How does an antibody grip a surface that carries both kinds of charge? On the ATP synthase epsilon chain from Clostridiaceae, the site in question combines helices rich in arginine and lysine with loops bearing aspartate and glutamate. Burying these groups strips away their water, a cost that a binder has to repay with well-placed partners.

The target sequence is: MKEIILNIITPEKKFFSGTITKLITEDKEGSLGILPGHMSMVKSLLPHICTFKTKEEKEMKAFISSGILKVDKGSIDILCDSAEWPEDIDVNRAKKAQERAEERIKTMPEGTDIKRAELALKRALIRTKIRNI

The starting design is an antibody Fv, with heavy and light chains each numbered sequentially: VH: DVQLQESGPSLVKPSQTLSLTCSVTGDLRYIQEGSWIRKFPGNRLEYMGYVDIDGEPIYNPSLKSRISITRDTSKNQYYLDLNSVTTEDTATYYCANANPRYWGQGTLVTVSA VL: DIVLTQSPATLSVTPGNSVSLSCRASQSVTFHLHWYQQKSHESPRLLIKAAKILMSGIPSRFSGSGSGTDFTLSINSVETEDFGMYFCQQDEKSPETFGGGTKLEIK

Here is the predicted structure of the unmutated complex.
Amino acid sequence: MKEIILNIITPEKKFFSGTITKLITEDKEGSLGILPGHMSMVKSLLPHICTFKTKEEKEMKAFISSGILKVDKGSIDILCDSAEWPEDIDVNRAKKAQERAEERIKTMPEGTDIKRAELALKRALIRTKIRNI
Amino acid sequence: DVQLQESGPSLVKPSQTLSLTCSVTGDLRYIQEGSWIRKFPGNRLEYMGYVDIDGEPIYNPSLKSRISITRDTSKNQYYLDLNSVTTEDTATYYCANANPRYWGQGTLVTVSA
Amino acid sequence: DIVLTQSPATLSVTPGNSVSLSCRASQSVTFHLHWYQQKSHESPRLLIKAAKILMSGIPSRFSGSGSGTDFTLSINSVETEDFGMYFCQQDEKSPETFGGGTKLEIK
């Protein structure tokens, strides 16, 4: 069984590139575990906490926004709108984003896109959660 | 080790739209959320708004119907559009990160007939 | 909007003396109060974040204190390069707001 290579890419940078033994990610249907030898697939990702273990047995966590997961022949590519390490998350701004999203959902001002507001809320809650673990 | 540079017109007529560009170079890890801040004559600062890491704009309510802040991540640029300007919009305009810590040099925009 | 009131508006000081600048918030901003310096023809420079955290590269004669609604920037033994404008800024609640500033000038 060969090693599997993970690339996490945002529009601004290659957020992570390295060899891993396990990835846990999440789509609309729930958690997905990916090990070396996994069948090829493409999935749409929702905002989630992504965990993976390097070949050195280091466990790593990152916030991953909406994006696309591609698994093909020993490679995992995640193309996402944003990614953050837990230590880089600004909790105060995440709380403010949560408050803005909650207000939009509650009051529904003219022009509110409820699905966008709900995704913004999900991102803010996950950002706050990952910093506490 | 990041640089921000404002560009755009220095003179705009009343009722027109003020459009500015912020170009970001250097270490982009320091600039993940772009903001616009202006300084009026008399040294008053106003935080106009920002685009967060997810691309969502957050605006000062005082400007809400007139302001648009957008970004182009492929060009590492942020944009400010301020509609229906008046002479009261005369100010030095800065781009910065959202905190803000890293600032452009500022550009004076005069709104005059 | 959270209003930040800075006092005094102008503070004249002889180099070598110490000063304190006040910033009062209209409602609690917890520790999310930041201090900036702006000299003539320069962009603002962040001095203190989160009420009391001195930024890298800022001289140790600067310090910050306070929480909630009352905050102070202190400068021990003012030097000639310290003259200019000082602003407080809060980012606890949107919109982010700045104080009206204190001008520190030579006596």
């Amino acid at each position: 069984m060969k090693e599997i290579i993970l690339n996490i890419i945002t529009p601004e940078k290659k957020f992570f590139s390295g060899t891993i033994t396990k990835l846990i990610t999440e789509d609309k249907e729930g958690s997905l575990g990916i090990l070396p030898g996994h069948m090829s697939m493409v999935k749409s990702l929702l905002p989630h906490i992504c965990t993976f273990k390097t070949k050195e047995e280091k466990e790593m966590k990152a916030f991953i926004s909406s994006g696309i997961l591609k698994v093909d022949k020993g490679s995992i590519d995640i193309l996402c709108d944003s990614a953050e390490w837990p230590e880089d998350i600004d909790v105060n701004r995440a709380k403010k984003a949560q408050e803005r999203a909650e207000e939009r959902i509650k009051t529904m001002p003219e022009g509110t896109d409820i699905k966008r507001a709900e995704l913004a809320l999900k991102r803010a809650l996950i950002r706050t959660k990952i910093r506490n673990i | 080790d990041v640089q921000l540079q404002e560009s755009g017109p220095s003179l705009v007529k009343p009722s027109q739209t003020l459009s500015l560009t912020c170009s970001v170079t250097g270490d982009l890890r320091y600039i993940q959320e772009g903001s616009w801040i202006r300084k009026f004559p008399g040294n008053r600062l106003e935080y106009m708004g920002y685009v967060d890491i997810d691309g969502e704009p957050i605006y000062n309510p005082s400007l809400k119907s007139r302001i648009s802040i957008t970004r182009d991540t492929s060009k590492n640029q942020y944009y400010l559009d301020l509609n229906s300007v008046t002479t009261e919009d005369t100010a030095t305009y800065y781009c910065a990160n959202a905190n803000p810590r890293y600032w452009g040099q500022g550009t004076l925009v005069t709104v005059s007939a | 909007d959270i209003v930040l009131t800075q006092s005094p508006a102008t503070l004249s000081v002889t180099p070598g003396n110490s000063v304190s600048l006040s910033c009062r918030a209209s409602q609690s901003v917890t520790f999310h109060l930041h201090w900036y310096q702006q000299k003539s023809h320069e962009s603002p420079r962040l001095l203190i974040k989160a009420a009391k955290i001195l930024m890298s590269g800022i001289p140790s004669r600067f310090s910050g204190s306070g929480s909630g609604t009352d905050f102070t920037l202190s400068i021990n033994s003012v030097e000639t390069e310290d003259f200019g404008m000082y602003f407080c800024q809060q980012d606890e609640k949107s919109p982010e707001t700045f104080g009206g500033g204190t001008k520190l000038e030579i006596k």

All structures and outcomes here come from computational prediction, and none has been tested by experiment. Each trial edits the best design so far, called the parent.

What happens with heavy D54H in CDR-H2, together with light D91Y/E96D in CDR-L3? Predicted affinity decreases, and the starting design remains the parent. There, heavy D54 hydrogen-bonds to target S82 and forms salt bridges with R123 and R127. Light D91 makes backbone hydrogen bonds to target N92 and K96, and light E96 pairs with that same lysine. The variant cannot be placed reliably, so its contacts are unknown. Removing acids from a basic surface is a plausible cause, though no single edit can be blamed.

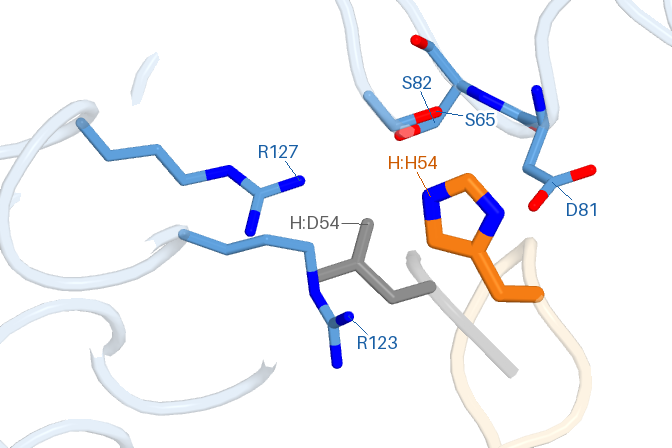
Heavy D54H is laid onto the parent's pose near target S82, R123 and R127, with the old side chain gray, the new one orange and target residues blue. Throughout, dashed lines are the polar contacts of just the one model drawn; the text follows the consensus of the predictions, so the two can differ.

How does light D91N/K93L, within CDR-L3, compare? It is predicted to weaken binding and is set aside. Asparagine keeps the shape of light D91 without its charge, while leucine replaces a lysine that only grazes target K96 and E99. No dependable pose emerges. The charge at light 91 may matter even though its hydrogen bonds use the backbone, but the leucine could also be responsible.

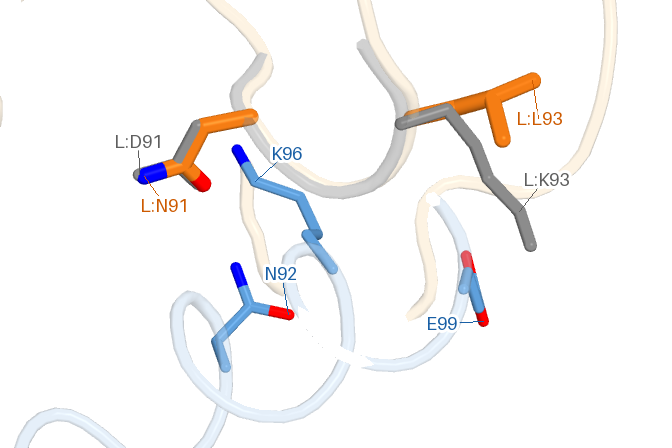
Light D91N/K93L is laid onto the parent's pose beside target N92, K96 and E99.

What does the single CDR-L3 edit light S94D do? Predicted affinity increases, and this variant becomes the parent. The serine only brushes target K96, whereas the aspartate rests against it and forms salt bridges with K96 and R100. These residues lie a helical turn apart, so one carboxylate can reach both, which probably explains the gain. Target R93 also picks up a hydrogen bond from heavy Y50 and a salt bridge from light E96.

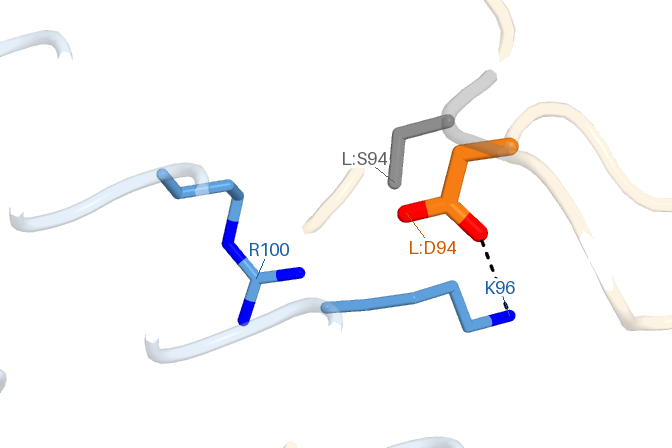
Light S94D is shown with target K96 and R100.

Does heavy N99I, in CDR-H3, make a difference? Predicted affinity is essentially unchanged, so the parent stays. The asparagine hydrogen-bonds to target R93, while the isoleucine finds no lasting contact. Hydrogen bonds from heavy Y50 and A98 to target R93, and from heavy D54 to target S82, disappear too, and heavy E33 comes close to the like-charged target D90. The contacts do not explain why this costs so little.

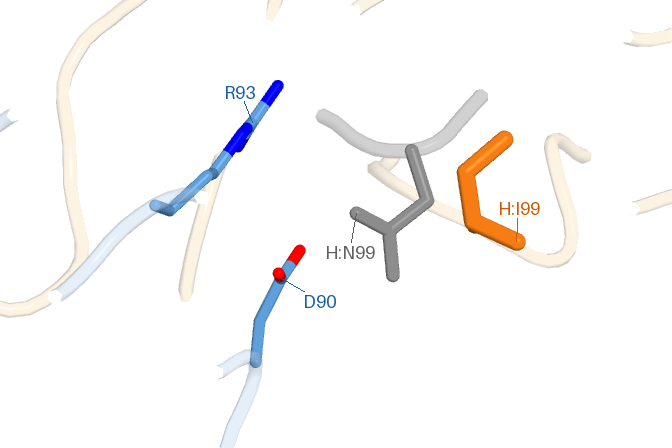
Heavy N99I is shown with target D90 and R93.

What about heavy I58A/A98N, in CDR-H2 and CDR-H3 respectively? The pair is predicted to boost binding, and both edits are carried forward. Heavy 58 still lies against target R100 despite its smaller side chain. At heavy 98, a backbone hydrogen bond to target R93 gives way to a hydrogen bond to D90. Heavy Y50 moves its hydrogen bond from target R93 to R100, and heavy Y47 takes up R93, although heavy R101 now sits near that like charge. Either a partner for target D90 or more room around R100 could account for the gain.

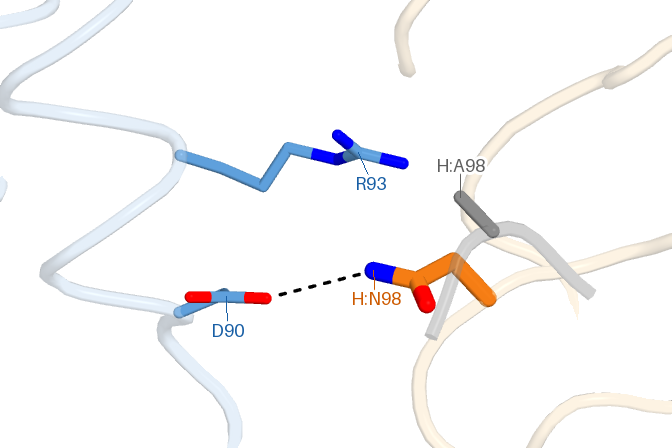
Heavy A98N is shown with target D90 and R93.

How does the design respond to heavy I53M in CDR-H2? This edit is predicted to diminish binding and is dropped. Isoleucine nestles against target S82 and E84, but methionine only skims S82, and the hydrogen bond between heavy N98 and target D90 is lost. A compact, branched side chain seems to fit this loop better than a long, flexible one.

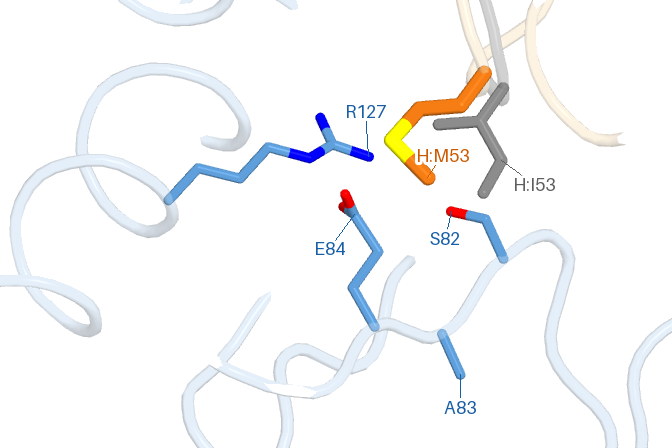
Heavy I53M is shown with target S82, A83, E84 and R127.

What follows from heavy E33D in CDR-H1, combined with light F31S/E96D in CDR-L1 and CDR-L3? Predicted affinity holds about level, and the parent is kept. Both shortened acids retain their salt bridges with target R93, and light D96 also pairs with K96. Light 31 has no persistent target contact either way. Heavy R29 gains salt bridges with target E87 and D88, without a net benefit. In this combination, the shorter acids appear able to do the work of the longer ones.

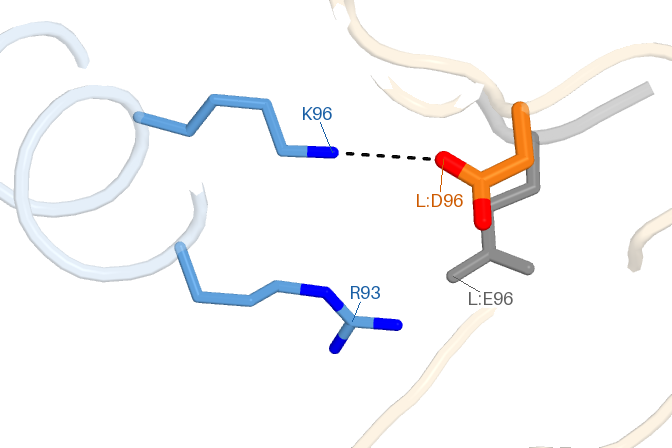
Light E96D is shown with target R93 and K96.

Where does heavy R29Y/Y50E, in CDR-H1 and CDR-H2, lead when joined by light D91H? Predicted affinity decreases sharply, and none of the edits is kept. In the parent, heavy R29 hardly reaches target K13, but heavy Y50 lies against R93 and hydrogen-bonds to R100, while light D91 holds N92 and K96. The variant has no trustworthy pose. An acid near arginines sounds attractive, yet glutamate cannot supply a ring's packing surface. Light D91 is also replaced again, so the cause remains open.

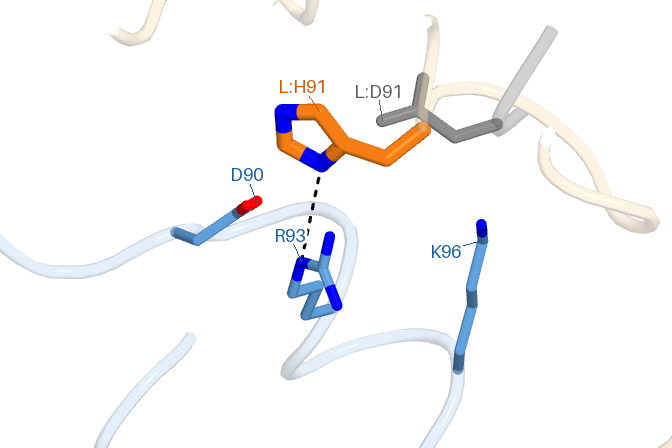
Light D91H is shown with target D90, R93 and K96.

What is the effect of heavy Y50F with the CDR-L3 edit light E92N? Together they are predicted to weaken binding, leaving the parent in place. Phenylalanine still lies against target R93 but lacks the hydroxyl that bonds to R100. Light 92 stays at the fringe of target N92 and K96, and heavy T73, in the framework, loses touch with target E12. The missing hydroxyl is the likeliest cause, although this trial does not isolate it.

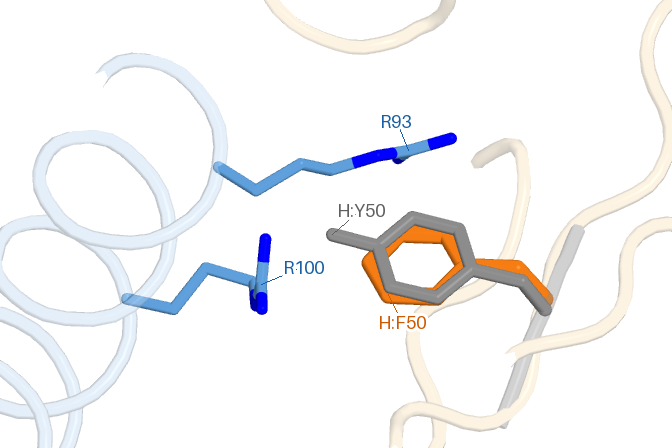
Heavy Y50F is shown with target R93 and R100.

How does heavy L28Y/E33Y, both in CDR-H1, fare? Predicted affinity decreases, so both edits are discarded. Heavy 28 is peripheral before and after, just reaching target K13. At heavy 33, tyrosine leans on target R93 but cannot replace the glutamate's salt bridge. Heavy N98 also loses its hydrogen bond to target D90, and light D91 ends up near that acid. Packing alone seems a poor substitute for charge pairing here.

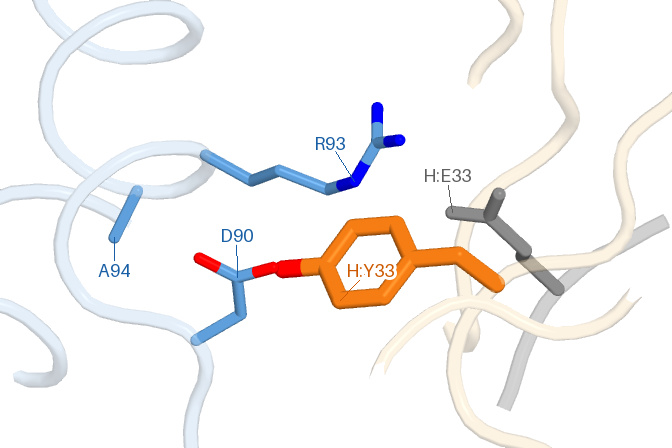
Heavy E33Y is shown with target D90, R93 and A94.

What comes of heavy Y30P/S35R/E56F, spanning CDR-H1 and CDR-H2? The set is predicted to diminish binding greatly and is not retained. In the parent, heavy Y30 has no stable target contact, S35 lies at the edge of target R93, and E56 forms salt bridges with target R116 and R123. The variant's pose is too uncertain to read. Phenylalanine removes a charge partner, arginine may repel target R93, and proline may distort the loop, so any of them could contribute.

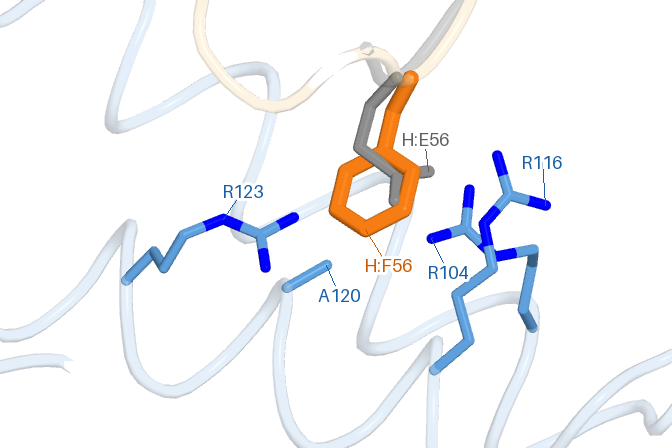
Heavy E56F is laid onto the parent's pose near target R104, R116, A120 and R123.

And heavy E33Y/A58V with light K93S? Predicted affinity decreases, and the parent stands. Heavy Y33 rests on target D90 and R93, again without the salt bridge. Valine at heavy 58 touches target R100 as alanine does, and serine at light 93 gives up the lysine's glancing contacts with target K96 and E99. With tyrosine at heavy 33 now faring poorly in two combinations, the case for an acid there grows.

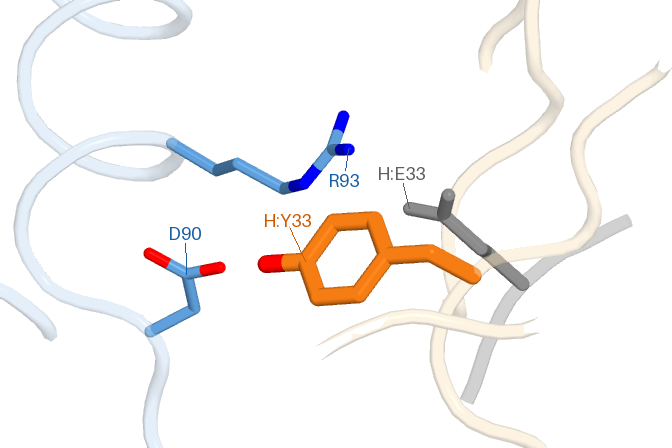
Heavy E33Y is shown beside target D90 and R93.

What does light D94T do on its own? It is predicted to weaken binding substantially, so the aspartate stays. Threonine merely brushes target K96, much as the original serine did. The salt bridges with target K96 and R100 vanish, as does the hydrogen bond from heavy N98 to target D90. Both single edits at light 94 suggest that a hydroxyl cannot stand in for the negative charge.

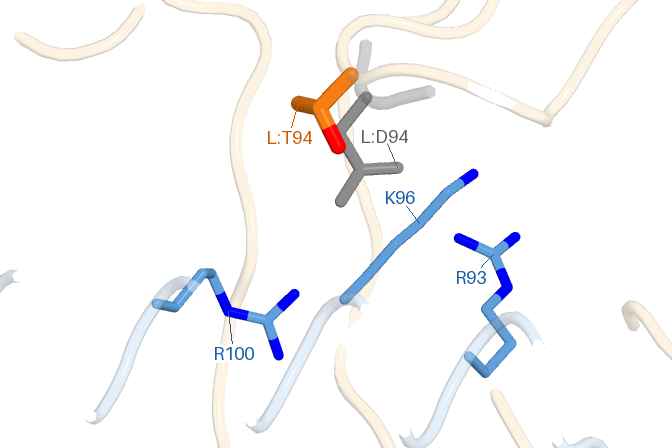
Light D94T is shown with target R93, K96 and R100.

How about heavy Q32K/N98K, in CDR-H1 and CDR-H3, with light E92Q? This combination is predicted to boost binding and becomes the parent. Heavy Q32 only skirts target E84 and D88, whereas lysine forms a salt bridge with E12 and a hydrogen bond to the backbone of D81. Heavy K98 lies along target D90 and R93, turning the hydrogen bond with D90 into a salt bridge. Light Q92, formerly marginal, makes a backbone hydrogen bond to target N92.

Salt bridges also appear from heavy D52 to target R100 and from light E96 to target K96. These gains apparently outweigh lost contacts between heavy Y47, I53 and T73 and target R93, S82 and E12, respectively. Matching the acidic loops with lysines is a reasonable explanation, though the edits share the credit.

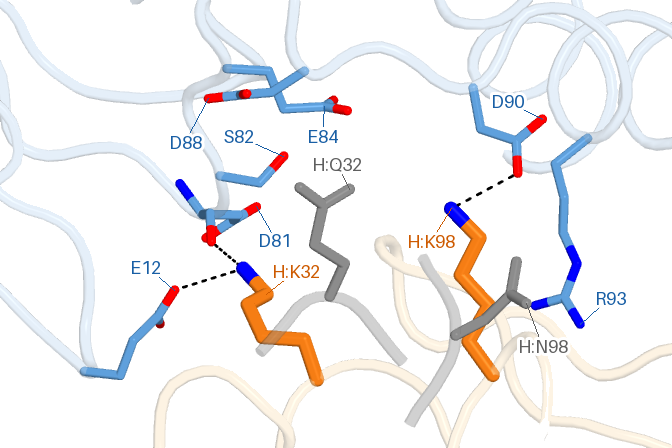
Heavy Q32K/N98K is shown with target E12, D81, S82, E84, D88, D90 and R93.

What happens with heavy E33D/I53K/E56D? Predicted affinity decreases steeply, and the parent is unchanged. The shorter acids keep their salt bridges, heavy D33 with target R93 and heavy D56 with target R116 and R123. Heavy K53 adds a salt bridge to target E84, where isoleucine only packs, but brings its positive charge close to R127. Heavy K32 also loses its bond to the target D81 backbone, and heavy K98 its packing on target R93. Repulsion and these losses may outweigh the new pair, although the shortened acids could contribute.

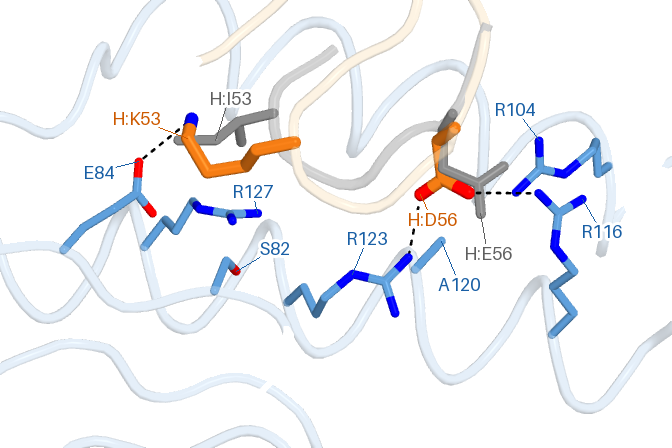
Heavy I53K/E56D is shown with target S82, E84, R104, R116, A120, R123 and R127.

The best design overall carries heavy Q32K/I58A/N98K in place of the corresponding residues of its forebears, with heavy 98 having started as alanine, plus light E92Q/S94D. Its predicted affinity is far higher than that of the start, and its modelled interface is moderately confident.

Its sequence is: VH: DVQLQESGPSLVKPSQTLSLTCSVTGDLRYIKEGSWIRKFPGNRLEYMGYVDIDGEPAYNPSLKSRISITRDTSKNQYYLDLNSVTTEDTATYYCANKNPRYWGQGTLVTVSA VL: DIVLTQSPATLSVTPGNSVSLSCRASQSVTFHLHWYQQKSHESPRLLIKAAKILMSGIPSRFSGSGSGTDFTLSINSVETEDFGMYFCQQDQKDPETFGGGTKLEIK

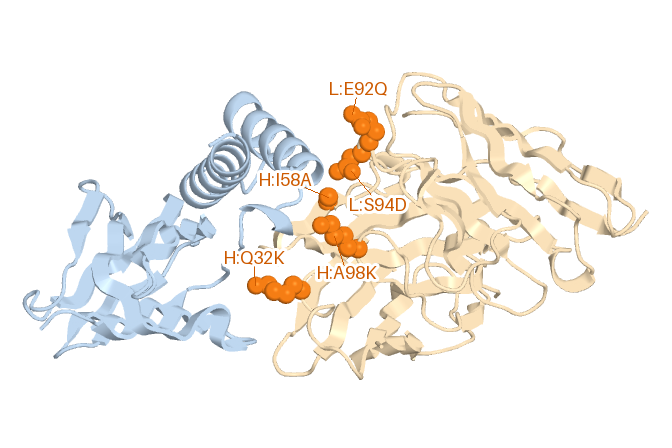
The whole final complex shows the target in pale blue and the binder in pale orange, with side chains that differ from the start as orange spheres.

So what does this target want? The predictions favor acids facing its basic helices. The clearest case is aspartate at light 94, between target K96 and R100. Heavy E33 and light E96 serve target R93, heavy D52 meets R100, and heavy D54 and E56 cover R116, R123 and R127. For the acidic loops, the predictions favor lysines at heavy 32 and 98, facing target E12 and D90, though these were only tested together.

Around those charges, the favored design keeps tyrosine at heavy 50 for both its ring and its hydroxyl, branched isoleucine at heavy 53 against target E84, and a small residue at heavy 58. Light D91 and Q92 supply backbone hydrogen bonds to target N92, and every variant replacing light D91 lost its reliable pose, always alongside other edits. The predictions argue against trading interface acids for neutral or aromatic side chains, and suggest caution with a positive charge at heavy 53, where reaching target E84 also means approaching R127.